Substitutions in a minibinder against an archaeal restriction endonuclease

Target, an archaeal restriction endonuclease (possibly a single domain of it): MEEEQDLKDLAASFLIPFLKEDRKKVKMIKDVKRETKNGKEYKFDFLILDEELNEEIGVLCKDWNRSISVNVVNSFVKTIKNLDLSFGIMIADKFSGPARVREENCDSLALINRGQMINWLQLKEENLSL

Starting binder, 79 residues: QKKKDKEREQEEIQIIRMRLFLFFIRFKLLKRALRRAKGNGDSSPKVQKLKNAVQEWADELPDLREEVRRRLRKRKKKQ

Predicted structure:
Amino acid sequence: MEEEQDLKDLAASFLIPFLKEDRKKVKMIKDVKRETKNGKEYKFDFLILDEELNEEIGVLCKDWNRSISVNVVNSFVKTIKNLDLSFGIMIADKFSGPARVREENCDSLALINRGQMINWLQLKEENLSL
Amino acid sequence: QKKKDKEREQEEIQIIRMRLFLFFIRFKLLKRALRRAKGNGDSSPKVQKLKNAVQEWADELPDLREEVRRRLRKRKKKQ
């Protein structure tokens, strides 16, 4: 039986509490389209506005059955740069080793998998129930 | 009883790994915010607050990494 929470729904439950741990004024807008100056259109599952730091964070959920390759991550980093966003978060079930190396070497990128979100939410609930 | 102790140790290691994960993401976001503020020529008290926050997090990183390594070594010895 393969009954998992939808990745996008899980991300919606995770992102605001996670980012609010050290940020006071964050908003999330779902299903956002942005255009480059060339008129090229990109879609994000979420756009997070950090109103205290005046930053925009693009979030893309890749609900694929395979590990996300570094090529997919590189394309996303390029998208973040082309749109002049502050930061990009890619969410997926699994990321390849080379994708994680790319993340380590990129200061505008975070890769978050399903397990990381689930584990964080469980630990957060346990801390509140002390 | 020994099974429950093992499960508790695994949970503690997961907690510390999650703290390191959270630290790295928050640290990256703060560093990026600082770079953008400096690039815009902003020299306000808000920028200085960001500089201080980045430095505090940078100072804490080695201690957090060593704590993770300590707990992983401890788990190996208990095998």
């Amino acid at each position: 039986m393969e009954e998992e929470q939808d990745l996008k729904d899980l991300a919606a439950s995770f992102l605001i509490p996670f980012l609010k741990e050290d940020r006071k004024k964050v908003k999330m807008i779902k299903d956002v389209k942005r255009e480059t100056k060339n008129g090229k259109e990109y879609k994000f599952d979420f756009l997070i506005l950090d109103e205290e730091l005046n930053e925009e964070i693009g979030v893309l959920c890749k609900d694929w059955n395979r590990s996300i390759s570094v090529n997919v991550v590189n394309s996303f980093v390029k998208t973040i740069k082309n749109l002049d966003l502050s930061f990009g978060i890619m969410i997926a079930d699994k990321f390849s080793g080379p994708a994680r190396v790319r993340e380590e070497n990129c200061d505008s990128l975070a890769l978050i998998n399903r397990g990381q979100m689930i584990n964080w939410l469980q630990l957060k609930e346990e801390n509140l129930s002390l | 009883q020994k099974k429950k102790d093992k499960e508790r140790e695994q949970e503690e290691i997961q907690i510390i790994r999650m703290r390191l994960f959270l630290f790295f993401i928050r640290f990256k976001l703060l560093k990026r915010a600082l770079r953008r503020a400096k690039g815009n020529g902003d020299s306000s008290p808000k920028v200085q607050k960001l500089k201080n926050a980045v430095q505090e997090w940078a100072d804490e990183l080695p201690d957090l990494r060593e704590e993770v390594r300590r707990r992983l070594r401890k788990r190996k010895k208990k095998q």

The site examined on the target combined helical residues such as F14, F18, E21, D22 and Q116, strand residues such as F87 and I112, and loop residues such as L53, D84 and D107. Target and binder were modeled together, so every structure and binding outcome here is a prediction, not a measurement. Each mutant was built from, and compared with, the best design at the time, called the parent. All substitutions were in the binder. The starting binder could not be placed on the target with confidence.

1. K28L, L29V and R36E altered the binder's first helix, where none of the old residues had reliable contacts. The mutant was predicted to bind less tightly than the parent. It had traded two positive side chains for a hydrophobic and a negative one, but its placement was also uncertain, so no contact explained the loss.

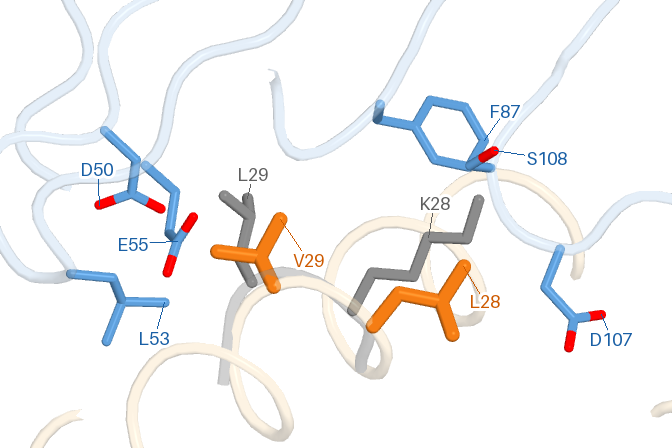
K28L and L29V near target L53, E55, F87 and D107, with the old binder laid onto the new pose, old side chains in gray, new ones in orange and target residues in blue. These views use one predicted model apiece and draw its polar contacts as dashes; a bond that most other predictions lack is treated as absent in the text.

2. M18R, R35A and R36K came next, again at first-helix positions with no assignable partners. The predicted call was reduced binding. The model remained unsettled, and the three effects could not be separated.

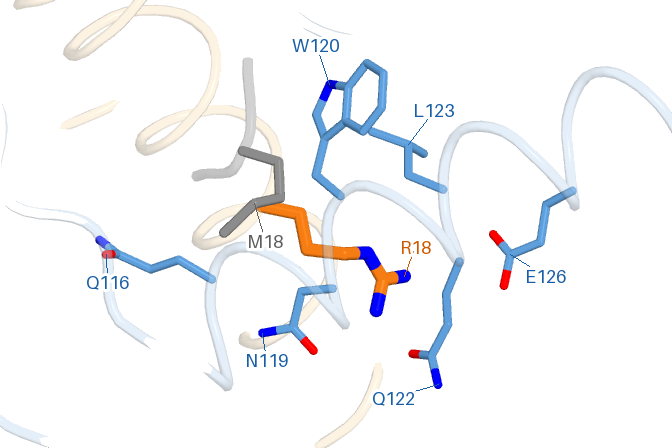
M18R with target Q116, N119, W120 and L123.

3. I25Y replaced a first-helix isoleucine whose contacts were unknown. This variant was expected to lose affinity. Tyrosine added bulk and a hydroxyl, but without a trustworthy complex neither could be blamed.

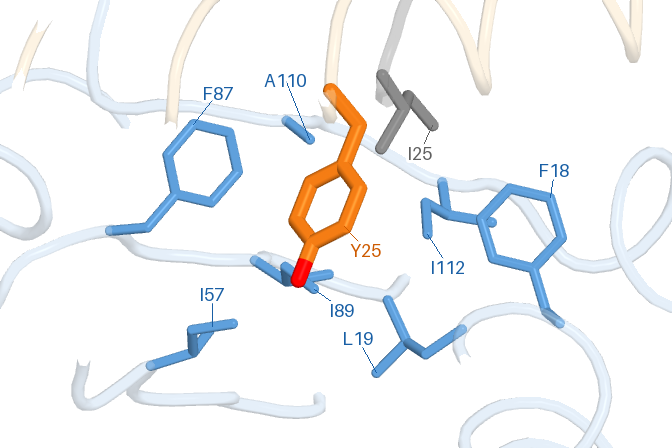
I25Y with target F18, I57, F87 and I112.

4. A33L enlarged a small first-helix residue, also without known partners. With this substitution, predicted affinity decreased. The binder still had no dependable position from which to read a cause.

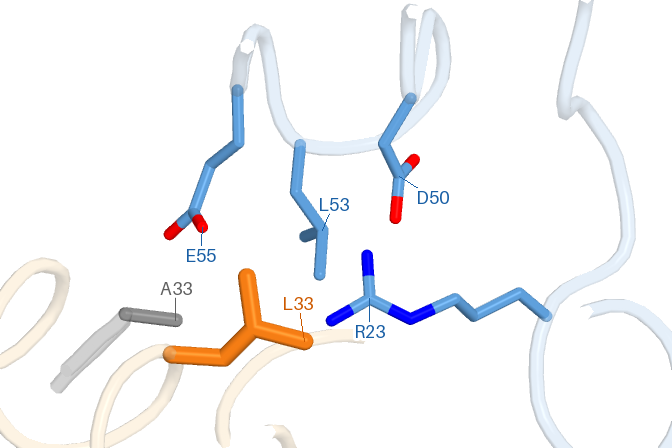
A33L with target R23, L53 and E55.

5. L29D put a negative charge in place of a leucine with no established contacts. The computed binding outlook was negative. Aspartate is costly to bury and a poor helix former, though the uncertain model could confirm neither explanation.

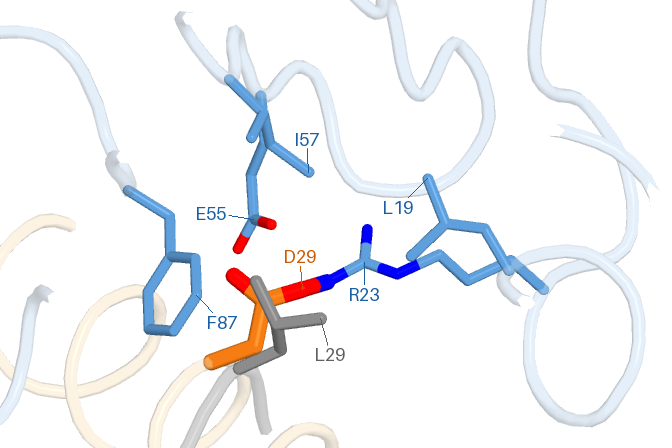
L29D with target L19, R23, I57 and F87.

6. F21H and L29D in the first helix were combined with L50F in the second, all at positions lacking defined contacts. The mutant was modeled as a weaker binder than the parent and again found no clear docking position. The starting sequence remained the parent.

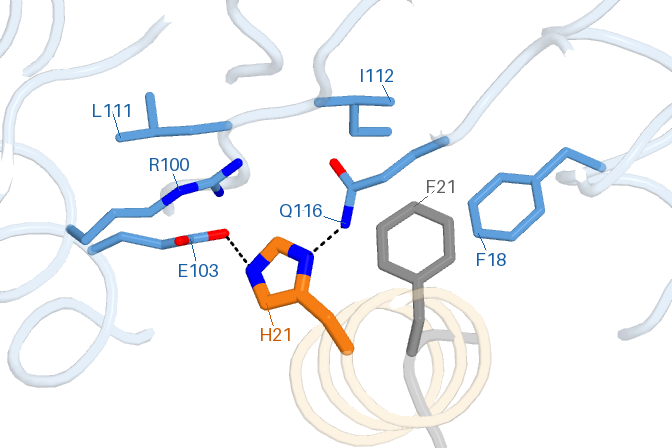
F21H with target F18, E103, I112 and Q116.

7. L22V shortened a first-helix leucine that had no reliable partner. The prediction was greatly enhanced binding. The complex now became well defined, with V22 resting against target F18. The shorter hydrophobic side chain may have let the helix settle over that aromatic ring. L22V was carried forward.

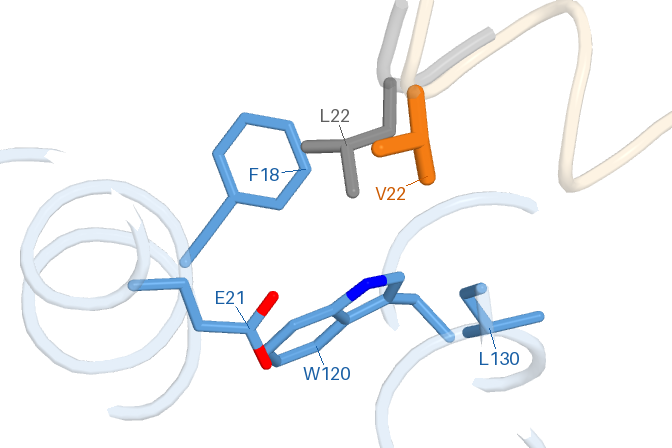
L22V with target F18, E21, W120 and L130.

8. R36K changed a first-helix arginine that formed a salt bridge with target D84 and both touched and hydrogen-bonded to target S86. The variant was expected to give up affinity. K36 only grazed S86, and binder R32 lost its salt bridge to target D107. Positive charge alone evidently did not preserve the fit against this loop.

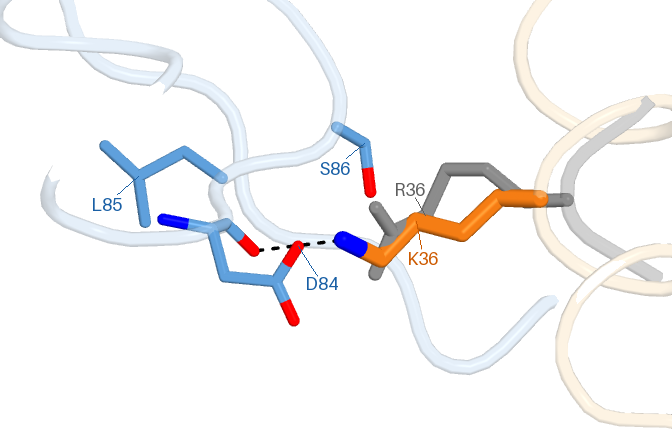
R36K with target D84, L85 and S86.

9. R36I replaced the same arginine, the partner of target D84 and S86, with a branched hydrophobic residue. Predicted affinity stayed about the same. I36 made no polar bonds but still lay against S86, while binder L50 lost contact with target L53. Together with the lysine result, this suggested that a close fit at S86 mattered more than the salt bridge. The parent was kept.

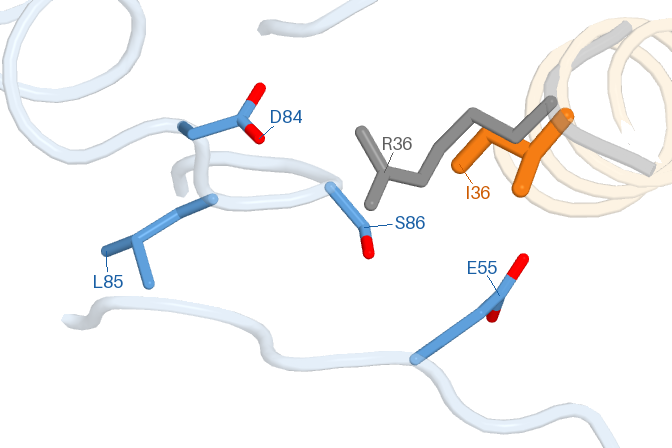
R36I with target E55, D84, L85 and S86.

10. R19L, L29I and V47I were made together. Binder R19 had touched target L130, binder L29 had touched target F87, and V47 in the second helix had no steady partner. The modeled outlook for binding was unfavorable. L19 kept L130, I29 reached target I57 as well as F87, and I47 stayed clear of the target. Binder R36 gained a salt bridge to target E55, while binder M18 lost L130. These mixed changes did not explain the decline.

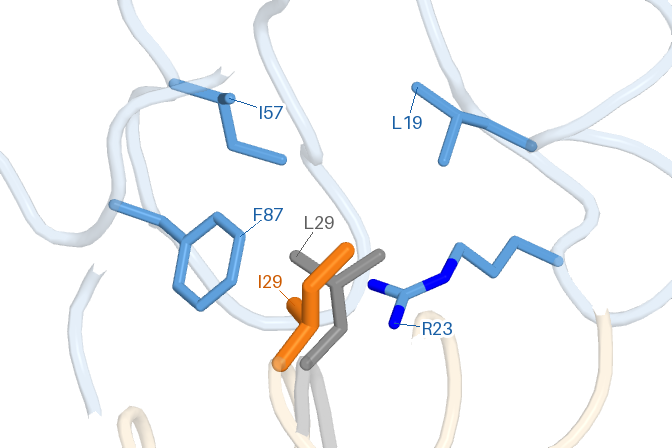
L29I with target L19, R23, I57 and F87.

11. L30W enlarged a first-helix leucine that had only brushed target R23. The mutant was predicted to bind more tightly than the parent. W30 lay against target D22 and L53 and hydrogen-bonded to D22. The indole probably suited this mixed patch by offering a broad nonpolar face to the leucine and an NH donor to the aspartate. L30W was carried forward.

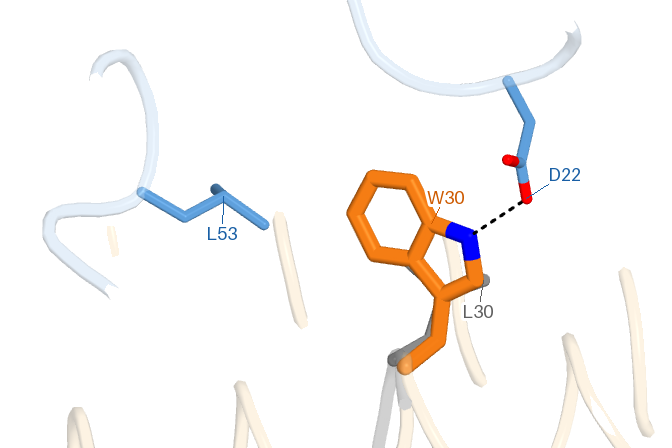
L30W with target D22 and L53.

12. R36Y put an aromatic ring in place of the arginine engaging target D84 and S86. The predicted call was sharply reduced binding. Y36 left that loop and made only glancing contact with target L53, N54 and E55. Binder R26 lost its hydrogen bond to the target F18 backbone, and binder R35 lost target D107. New contacts, from binder W30 to target R23 and binder K46 to target E52, did not compensate. As with lysine, losing the fit at S86 may have disturbed the rest of the helix.

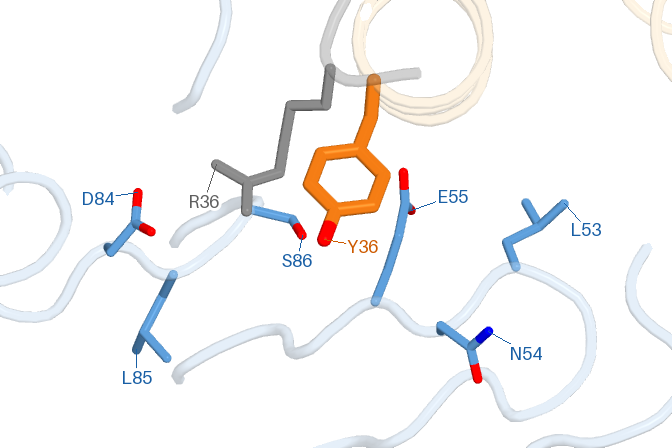
R36Y with target L53, E55, D84 and S86.

13. L29N, A33R and L50M were combined. Binder L29 had rested on target F87, while A33 had grazed target L53 and E55, and L50 had grazed L53. The variant was expected to lose much of its affinity. N29 left F87 and hydrogen-bonded to target R23. R33 touched L53 but brought its positive charge close to R23, and M50 made no steady contact. Binder R26 also lost its hold on target F18 and its packing with target E21. Lost hydrophobic contact and charge repulsion were both plausible causes, though neither was isolated.

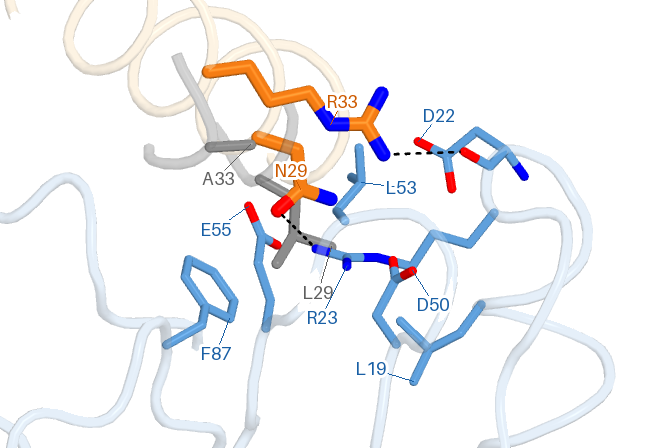
L29N and A33R with target R23, L53, E55 and F87.

14. F21Y added a hydroxyl to a first-helix ring nestled among target F14, I112 and Q116. With it, predicted affinity fell steeply. Y21 hydrogen-bonded to target R100, E103 and the L111 backbone, but of its old partners it kept only Q116. Binder M18 and R35 also lost contacts. The hydroxyl seemed to draw the ring away from its hydrophobic neighbors, a poor exchange despite the new hydrogen bonds.

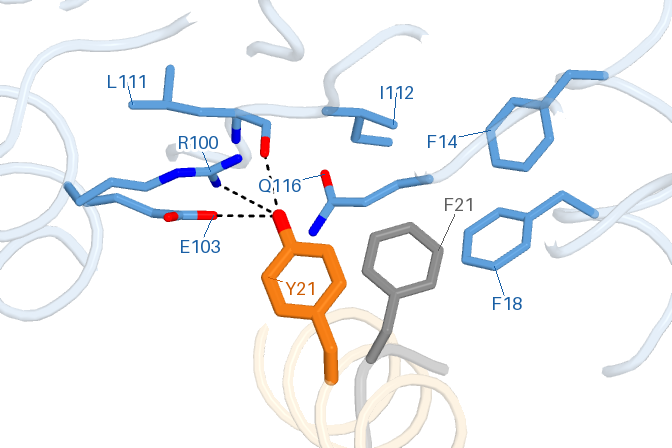
F21Y with target F14, R100, E103, L111, I112 and Q116.

15. F21K, R26L and K28D changed three closely engaged binder residues. F21 had contacted target F14, I112 and Q116. R26 had touched target F18, E21 and D22, with a salt bridge to E21 and a hydrogen bond to the F18 backbone. K28 had lain along target F87 and D107, hydrogen-bonding to the backbone of target E103, C106 and L109. The computed outlook was strongly negative, and the binder could no longer be placed reliably. Lysine was a poor match for a hydrophobic patch, leucine could not form a salt bridge, and aspartate could not donate to backbone carbonyls. Any of these could have contributed.

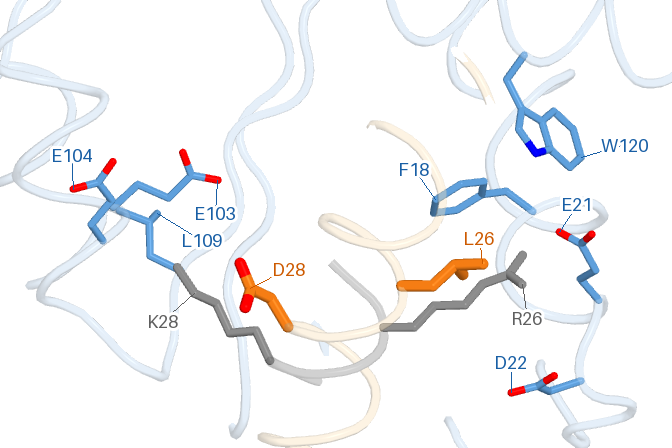
K28D and R26L with target F18, E21, D22, E103 and L109.

16. I25L was combined with W57Y and K78V in the second helix. Binder I25 had touched target F18 and I112, W57 had skimmed target D22, and K78 had no steady partner. The mutant was modeled as a tighter binder than the parent. L25 kept only F18, Y57 hydrogen-bonded to D22, and V78 stayed off the target. Binder R26 lost some packing, binder R36 lost its hydrogen bond to target S86, and binder K49 approached the like-charged target K24. The tyrosine's bond may have helped, as might leucine's preference for helices, but no substitution could be credited alone. All three were carried forward.

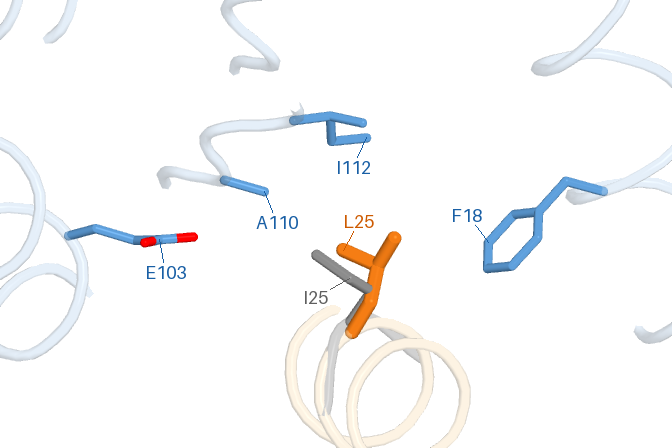
I25L with target F18, E103, A110 and I112.

17. A33S added a hydroxyl to the alanine that lightly touched target L53 and E55. The predicted call was essentially unchanged binding. S33 hydrogen-bonded to E55, perhaps only replacing bonds both groups otherwise made with water. It was not adopted.

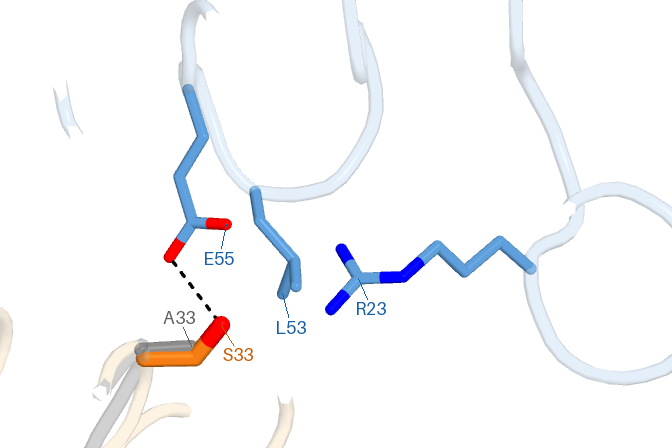
A33S with target R23, L53 and E55.

18. Q14K replaced a first-helix glutamine that touched and hydrogen-bonded to target N119. The variant was expected to roughly keep the parent's affinity. K14 still touched N119 but hydrogen-bonded to target Q122 instead. Binder I15 gained contact with target L128, while binder E11 neared the like-charged target E126. These exchanges apparently balanced, and the parent stayed.

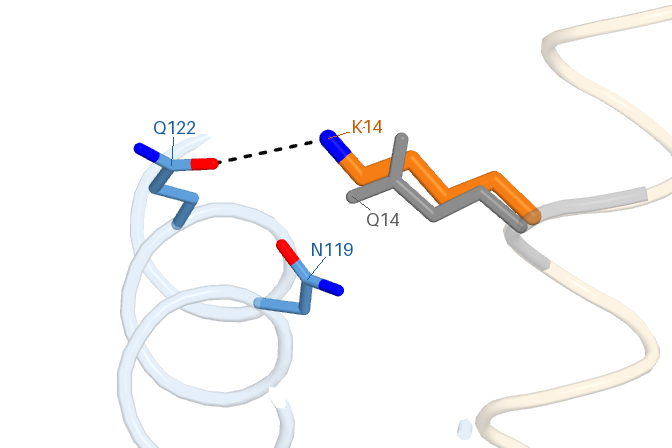
Q14K with target N119 and Q122.

19. D63G changed a second-helix aspartate with no steady target contact. Predicted affinity held about level. G63 made no contact either, consistent with a position outside the interface, and the parent was retained.

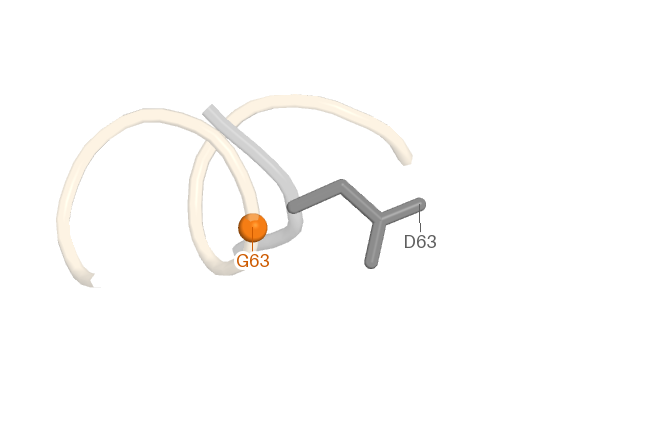
D63G, with no target residue close enough to be drawn.

The best design was mutant 16, carrying L22V, I25L, L30W, W57Y and K78V. It had a confidently modeled interface and was predicted to bind far better than the starting binder.

Final binder: QKKKDKEREQEEIQIIRMRLFVFFLRFKLWKRALRRAKGNGDSSPKVQKLKNAVQEYADELPDLREEVRRRLRKRKKVQ

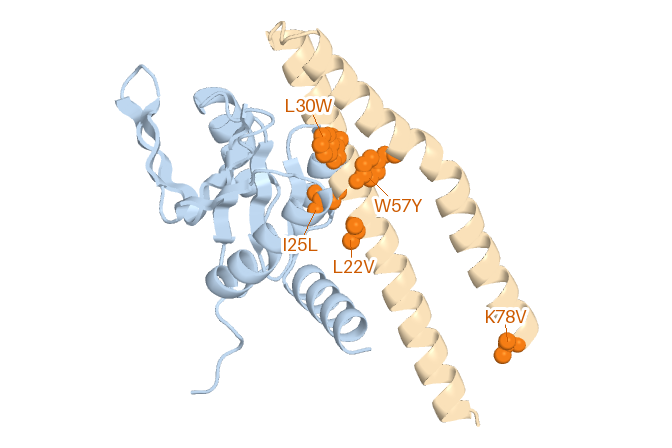
The whole final complex, with the target in pale blue, the binder in pale orange and side chains that differ from the start as orange spheres.

For this target, the predictions favored a first helix with a hydrophobic center. Binder V22 and L25 covered target F18, binder F21 sat among target F14, I112 and Q116, and binder L29 met target F87. Binder M18 extended this surface toward target W120 and L123. The clearest single-residue preferences were valine over leucine at 22, phenylalanine over tyrosine at 21, and tryptophan over leucine at 30, where it met target D22 and L53.

Around that center, the models favored long basic side chains: binder R26 at target E21, K28 at the backbone around target C106, and R32 and R35 at target D107, though none was substituted alone. Binder position 36 accepted arginine or isoleucine, both of which lay against target S86. From the second helix, Y57 bonded to target D22, K46 and L50 met target L53, and K49 paired with target E52. Binder positions 14 and 63 tolerated the changes tried, and 33 accepted alanine or serine.

The predictions argued against lysine or tyrosine at binder position 36 and, less firmly, against polar residues at 21 or 29 and bulky ones at 33. An added hydrogen bond alone was no assurance of better predicted binding, especially when it came at the cost of hydrophobic contact.